Biochemist: The target is a DUF1617 family protein from Clostridium: MKITNRELQSKVQVLGMLSNKQLPVKVSYAIAKNINSINKELKIFETEKMKIIKEYAIKDEHGEPKIKDNKFVFIEGKEEECDKKYNELLDIEVDLDVRGINIDELLNSNVNFTPGELMELDFMILE

The starting nanobody is: DVQLVESGGGLVQPGGSLRLSCAASGFINVLTQMGWFRQAPGKEREFIGAINLLIEYTFYAVSVKGRFTISRDNSKNTLYLQMNSLRPEDTAVYYCAASGGLSIAESGFDYWGQGTLVTVSS

Predicted complex (target, then binder):
């Protein structure tokens, strides 16, 4: 499945919230597998994000990105360039290996799903 | 839902040390960073430092670099702040914070604890 880095974070948040439900074993397993796959991609994203921060941040006396007033301190006039690279990174598509479930496994469960929850699970539903 | 609970605050003399803990519970596998902030009376909330949970990279504000250390246990459910060489200006309420966001800026911490008071007094 092709998905952007921007979309990955929202998917993992929703799956994490659903994992607290008493789900059928196959559904719970698929959710756990998909959370793990998304986090592997997010680790790559965070590594590249850190490279961007280190390129544009002023360094402290220890060579680390300087933080003042609750913010990274960026090289003067470079904040827009940094944001552009960050948004480019967010918009990169990745190939996510998605573990699917049959819709019947959800429908035959004794767990109630809202329409919003079902919409967020749609990417991993087979038929 | 993520819940953060700080502990370990108290009264300490200048030059002393204190270790704060932040226990995280709930949907913690969605968190991408955790950190510490502090707020002295009448002051704005000040960033102390944070750890990126996915790449295990730690950041510190210049005011505490070299004196404070952020760490976490093997379970990754508890964040620590080791505070050494404490000064009267370190007196504040210390807050644990967490985010599930992907922001480059340090803005946007979504989850906050209730805080623990640290008093450094001679």
């Amino acid at each position: 499945m092709k998905i952007t880095n921007r979309e990955l974070q929202s998917k993992v948040q929703v799956l994490g919230m659903l994992s607290n439900k008493q789900l059928p074993v196959k559904v719970s397993y698929a959710i756990a597998k998909n959370i793990n796959s998304i986090n592997k991609e997010l680790k790559i994203f965070e590594t590249e994000k850190m490279k961007i921060i280190k390129e544009y941040a002023i360094k402290d006396e220890h060579g680390e990105p300087k933080i003042k007033d609750n913010k990274f301190v960026f090289i003067e006039g470079k904040e827009e360039e940094c944001d552009k690279k960050y948004n480019e990174l967010l918009d990169i598509e990745v190939d996510l290996d998605v573990r699917g479930i049959n819709i019947d496994e959800l429908l035959n469960s004794n767990v109630n799903f809202t329409p919003g929850e079902l919409m967020e699970l749609d990417f991993m539903i087979l038929e | 839902d993520v819940q953060l609970v700080e502990s370990g605050g108290g009264l300490v003399q200048p030059g002393g040390s204190l270790r704060l803990s932040c226990a995280a519970s709930g949907f913690i596998n969605v968190l991408t960073q955790m950190g510490w902030f502090r707020q002295a009376p009448g002051k704005e909330r000040e960033f102390i430092g944070a750890i990126n949970l996915l790449i295990e990279y730690t950041f510190y504000a210049v005011s505490v670099k070299g004196r404070f250390t952020i760490s976490r246990d093997n379970s990754k459910n508890t964040l620590y702040l080791q505070m050494n060489s404490l000064r009267p200006e370190d007196t504040a309420v210390y807050y644990c914070a967490a985010s599930g966001g992907l922001s480059i800026a340090e803005s946007g911490f979504d989850y906050w604890g209730q805080g623990t008071l640290v008093t450094v007094s001679s």

Structural biologist: All structures and binding changes here are computed predictions, not observations.

Biochemist: Numbering each chain sequentially, does Gly100Phe in CDR3 make the binder less effective?

Structural biologist: No, it is predicted to be far more effective. Glycine's backbone hydrogen bond to target Gln9 gives way to a ring resting against Gln13, and binder Val30 gains target Val12 and Ile35. Extra buried surface probably helps. This becomes the baseline.

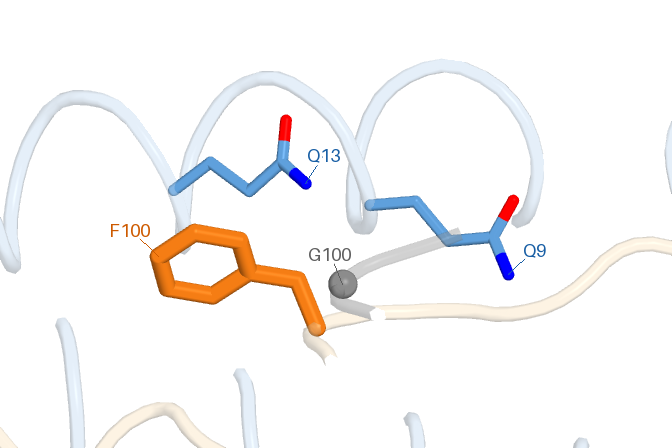
Gly100Phe near target Gln9 and Gln13, with the old residue gray, the new orange and the target blue. Throughout, dashed lines are the polar contacts of just the one model drawn; the discussion ignores those that don't recur across predictions.

Biochemist: Rank Leu102Phe/Ile104Val, both in CDR3, against that baseline.

Structural biologist: The variant appears stronger in the model, so both carry forward. Phe102 keeps a backbone hydrogen bond to target Lys49 and adds hydrophobic packing against Ile53 and Phe72. Position 104 moves from target Lys49, Ile53 and Tyr86 to the loop residues Ile67, Lys71 and Phe72. Neither substitution can be credited alone.

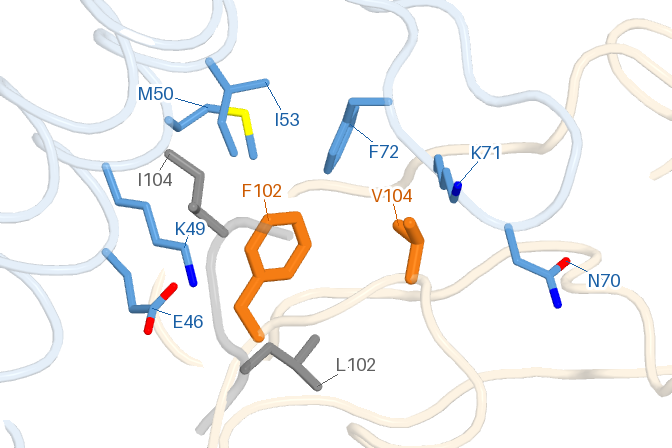
Leu102Phe/Ile104Val with target Lys49, Ile53, Lys71 and Phe72.

Biochemist: Does the CDR2 variant Tyr57Arg bind less or more avidly?

Structural biologist: Far less avidly, by prediction. Tyrosine lies against target Lys54 and hydrogen-bonds to Glu64. Arginine might be repelled by that lysine, but the variant cannot be placed reliably enough to tell.

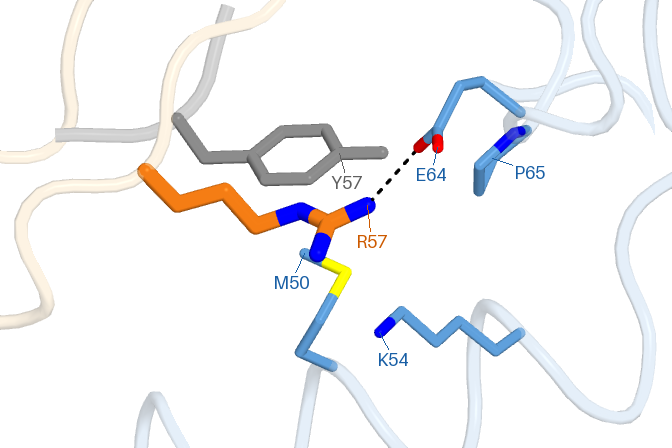
Tyr57Arg with target Met50, Lys54 and Glu64.

Biochemist: Following Phe100Val/Val104Leu, how does the binder compare?

Structural biologist: It is predicted to bind far worse. Val100 still meets target Gln13, but Leu104 finds no stable partner where valine fitted against the target loop. Binder Phe27, Val30 and Thr32 also lose contacts, suggesting that the disturbance spreads to CDR1.

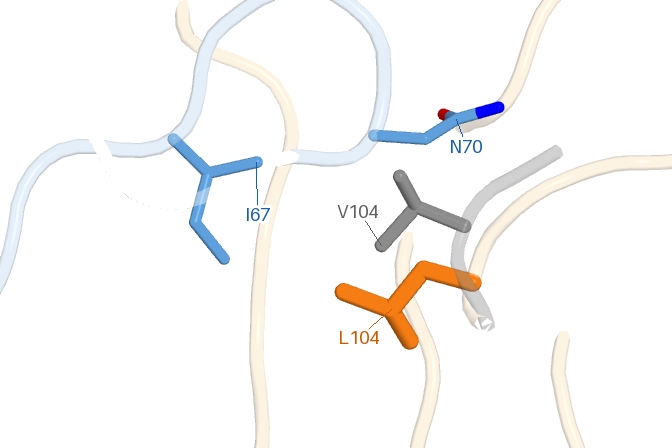
Val104Leu near target Ile67 and Asn70, with the old binder overlaid on the new pose.

Biochemist: Does Phe27His/Leu54Tyr/Phe59Thr/Phe102Asn, spanning all three CDRs, render it less effective?

Structural biologist: Yes, less effective in the model. His27 retains its contacts, Tyr54 adds a hydrogen bond to target Asn39, and Thr59 still touches target Ile67. Asn102, however, gives up target Lys49, Ile53 and Phe72 for a backbone bond to Tyr86. The binder shifts and loses its framework hydrogen bonds to target Asn70, which may outweigh the gains.

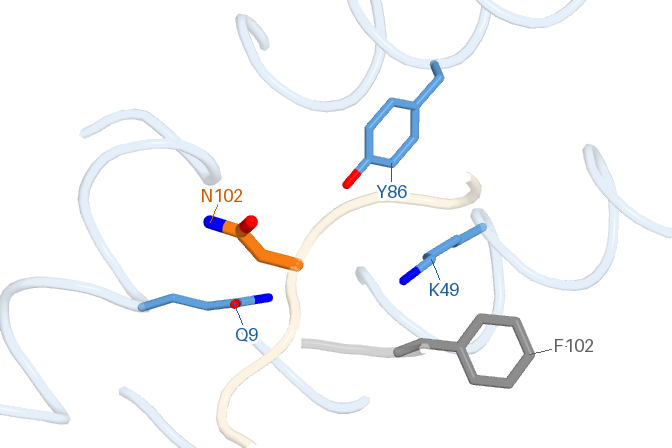
Phe102Asn near target Gln9, Lys49 and Tyr86, with the old binder overlaid on the new pose.

Biochemist: Which binds more strongly, Asn29Ser/Leu54Tyr/Ile55Asp/Phe102Arg or the baseline?

Structural biologist: The baseline, by a large predicted margin. There, Ile55 sits against target Glu46, Thr47 and Met50, and Phe102 against target Ile53 and Phe72. Charging both hydrophobic positions could be costly, though the variant's own contacts are uncertain.

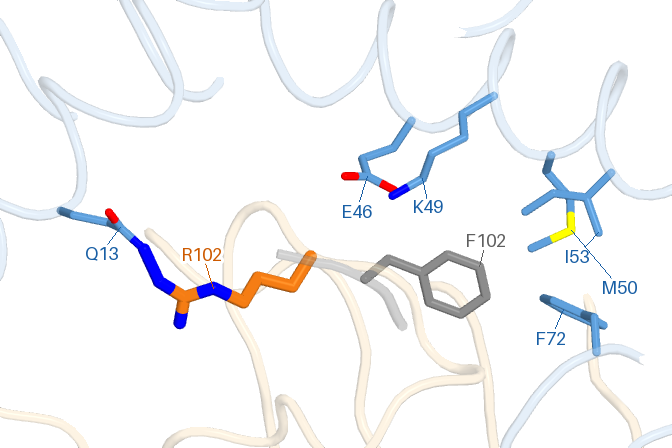
Phe102Arg with target Glu46, Lys49, Ile53 and Phe72.

Biochemist: Is binding less or more avid with Phe27Ser/Tyr57Leu/Ser99Gly/Gly101Arg?

Structural biologist: More avid, as computed, making this the new baseline. In CDR1, Phe27 leaned on target Gly16 and Met17; the small, polar serine instead hydrogen-bonds to target Asn20 and the Gly16 backbone. Leu57 only grazes target Met50, so tyrosine's bond to Glu64 seems dispensable. Positions 99 and 101 make little or no contact before or after, and Phe102 loses target Ile53. Serine's bonds are a plausible explanation, but this round does not isolate them.

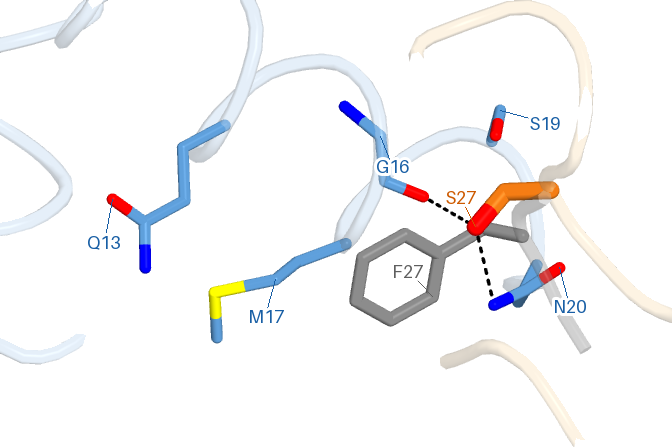
Phe27Ser with target Gly16, Met17 and Asn20.

Biochemist: After Val104Asp, how does binding compare with the baseline?

Structural biologist: It is expected to be far worse. Aspartate gains a backbone hydrogen bond with target Phe72 but leaves Ile67 and Lys71, while binder Arg45 and Phe47 lose their bonds to target Asn70. A carboxylate probably suits this largely nonpolar patch poorly.

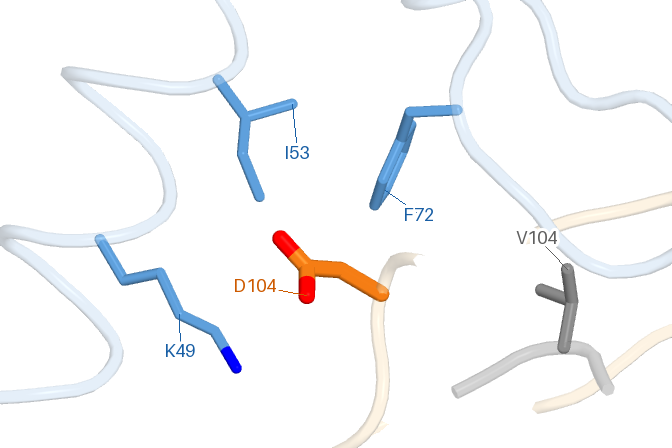
Val104Asp near target Lys49, Ile53 and Phe72, with the old binder overlaid on the new pose.

Biochemist: Does Phe102Ser/Val104Leu make the binder less effective?

Structural biologist: Yes, the prediction is weaker binding. Ser102 hydrogen-bonds to target Glu46 and Lys49 but lacks the ring's contact with Phe72. Leu104 reaches target Ile67, Asn70 and Phe72, yet binder Arg45, Phe47 and Val62 lose their backbone bonds to that loop. The new bonds apparently do not compensate.

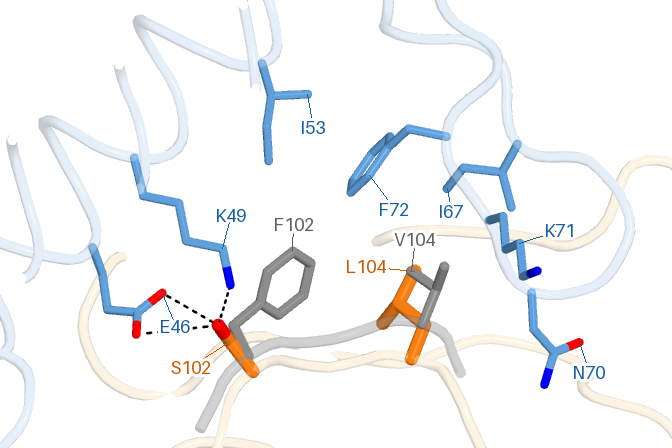
Phe102Ser/Val104Leu with target Glu46, Lys49, Ile67 and Phe72.

Biochemist: How does Leu54Tyr/Phe102Glu rank against the baseline?

Structural biologist: The baseline is predicted to bind more strongly. Tyr54 keeps leucine's contacts, adding target Glu46 and a hydrogen bond to Asn39. But Glu102 has no lasting hold on target Lys49 or Phe72, and binder Ser27 loses hydrogen bonds. The acid may be unwelcome near target Glu46, though tyrosine could share the blame.

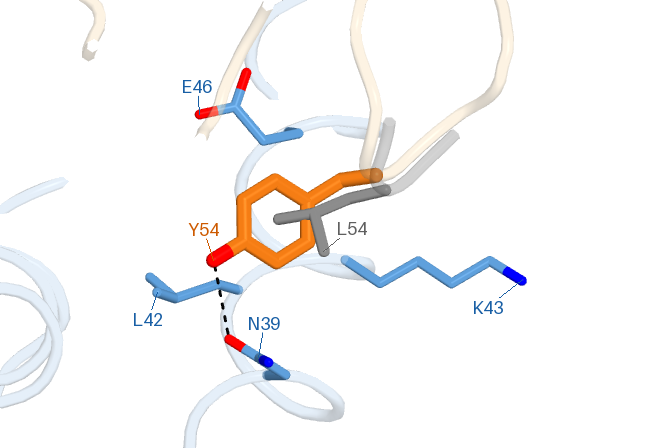
Leu54Tyr with target Asn39, Leu42, Lys43 and Glu46.

Biochemist: Does Val30Trp/Val104Lys bind less or more avidly?

Structural biologist: Far less avidly in the model, with no dependable binding geometry. Val30 nestles among target Val12, Gly16 and Ile35, where tryptophan is probably too bulky. Lysine would bring length and charge to the spot beside target Ile67, Lys71 and Phe72.

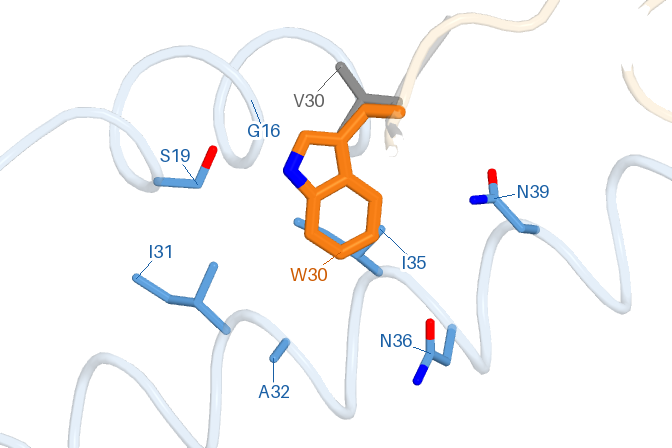
Val30Trp near target Gly16, Ile31 and Ile35, with the variant overlaid on the baseline pose.

Biochemist: Following Ser27Thr/Asn52Ser/Leu54Gln/Val104Asn, how does the binder fare?

Structural biologist: Computed binding is far worse. The substitutions put at risk Ser27's hydrogen bonds and Asn52's bond to target Glu46, and make two hydrophobic contact residues polar. With the variant's placement uncertain, the cause stays unresolved.

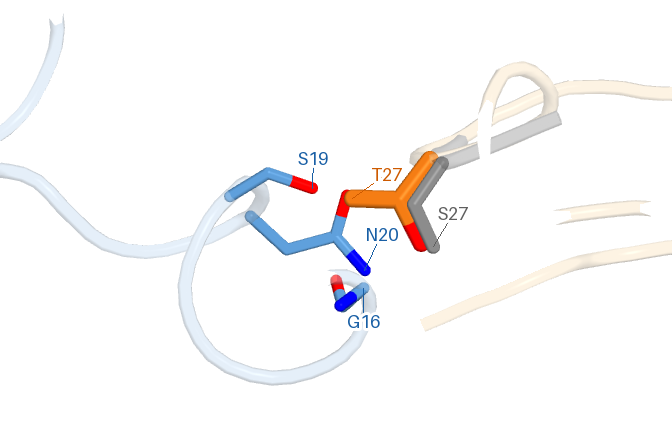
Ser27Thr near target Gly16, Ser19 and Asn20, with the variant overlaid on the baseline pose.

Biochemist: Does Phe59Arg, in CDR2, render it less effective?

Structural biologist: Yes, far less, according to the prediction. Phenylalanine covers target Met50 and Phe72, a greasy surface that would offer a buried charge little compensation. That is an inference, since no trustworthy arrangement emerges for arginine.

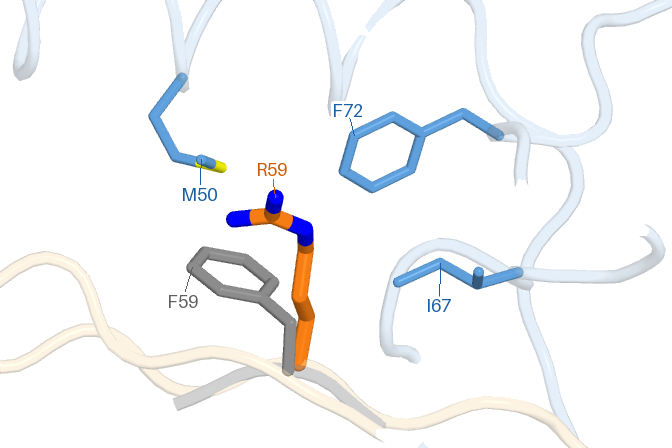
Phe59Arg near target Met50, Ile67 and Phe72, with the variant overlaid on the baseline pose.

Biochemist: Which is stronger, Ser27Asn/Val30Leu/Thr32His/Val104Gln or the baseline?

Structural biologist: The baseline is modelled as far stronger. Asn27 touches target Asn20 without serine's hydrogen bonds, and Leu30 loses target Val12. His32 trades packing against target Glu46 for a bond to Asn39, while Gln104 meets target Asn70 and Phe72 but leaves Ile67 and Lys71. These losses may add up.

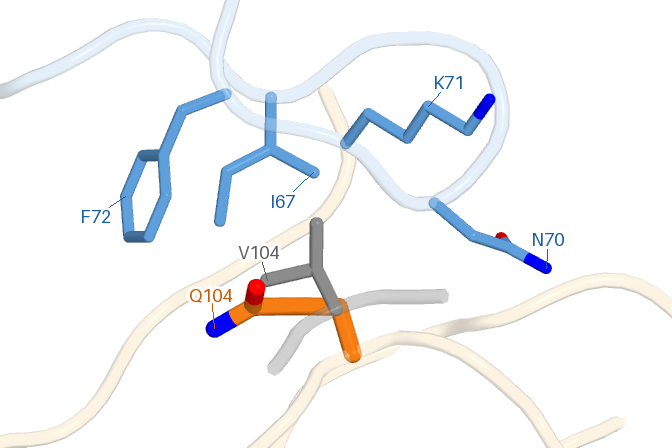
Val104Gln with target Ile67, Asn70, Lys71 and Phe72.

Biochemist: Is Ser27Thr/Val30Leu/Phe100Tyr/Phe102Asp less or more avid?

Structural biologist: Far less avid, by prediction. Tyr100 extends to target Gly16 and Met17, but Thr27 keeps only a bond to target Asn20, and Leu30 only target Ile35. Asp102 forms a salt bridge with target Lys49 while sitting close to Glu46, whose like charge may cancel the benefit.

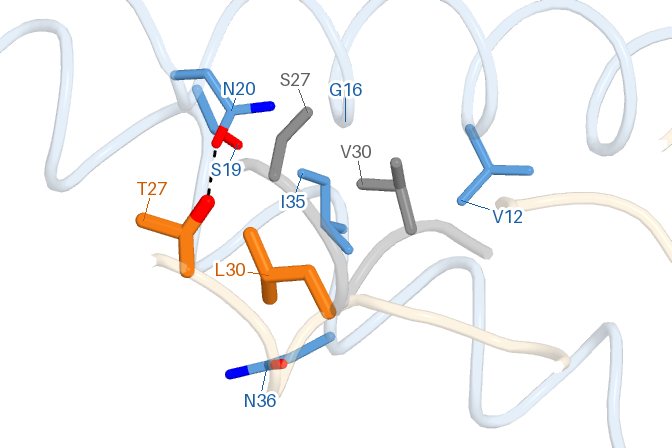
Ser27Thr/Val30Leu with target Val12, Gly16, Asn20 and Ile35.

Biochemist: Which design ranks highest overall?

Structural biologist: The one carrying Phe27Ser/Tyr57Leu/Ser99Gly/Gly100Phe/Gly101Arg/Leu102Phe/Ile104Val. It has a confidently modelled interface and is predicted to bind far better than the start: DVQLVESGGGLVQPGGSLRLSCAASGSINVLTQMGWFRQAPGKEREFIGAINLLIELTFYAVSVKGRFTISRDNSKNTLYLQMNSLRPEDTAVYYCAAGFRFSVAESGFDYWGQGTLVTVSS

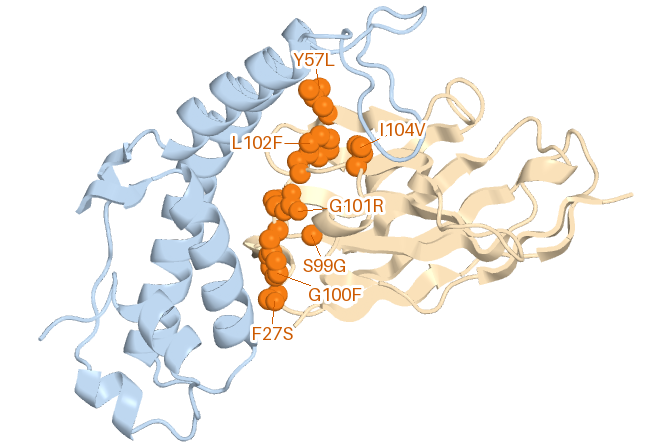
The whole complex, with the target pale blue, the binder pale orange and side chains differing from the start as orange spheres.

Biochemist: What does this target want from a binder?

Structural biologist: The predictions favor well-fitted hydrophobic side chains supported by hydrogen bonds. Along the target's helices, that means Phe100 against target Gln13, compact Val30, and nonpolar Leu54 and Ile55, with Ser27 bonding to target Gly16 and Asn20, and Asn52 to target Glu46. Around target Phe72, they favor aromatic Phe59 and Phe102 and a small Val104, with the framework's backbone bonds to target Ile67 and Asn70 intact.

Single substitutions support phenylalanine over glycine at binder position 100, and argue against arginine at 57 or 59 and aspartate at 104. Combined substitutions suggest, less certainly, avoiding larger residues at 30, polar or charged ones at 102, and longer or polar ones at 104. Variants that gain a hydrogen bond or salt bridge while disturbing this packing tend to rank lower.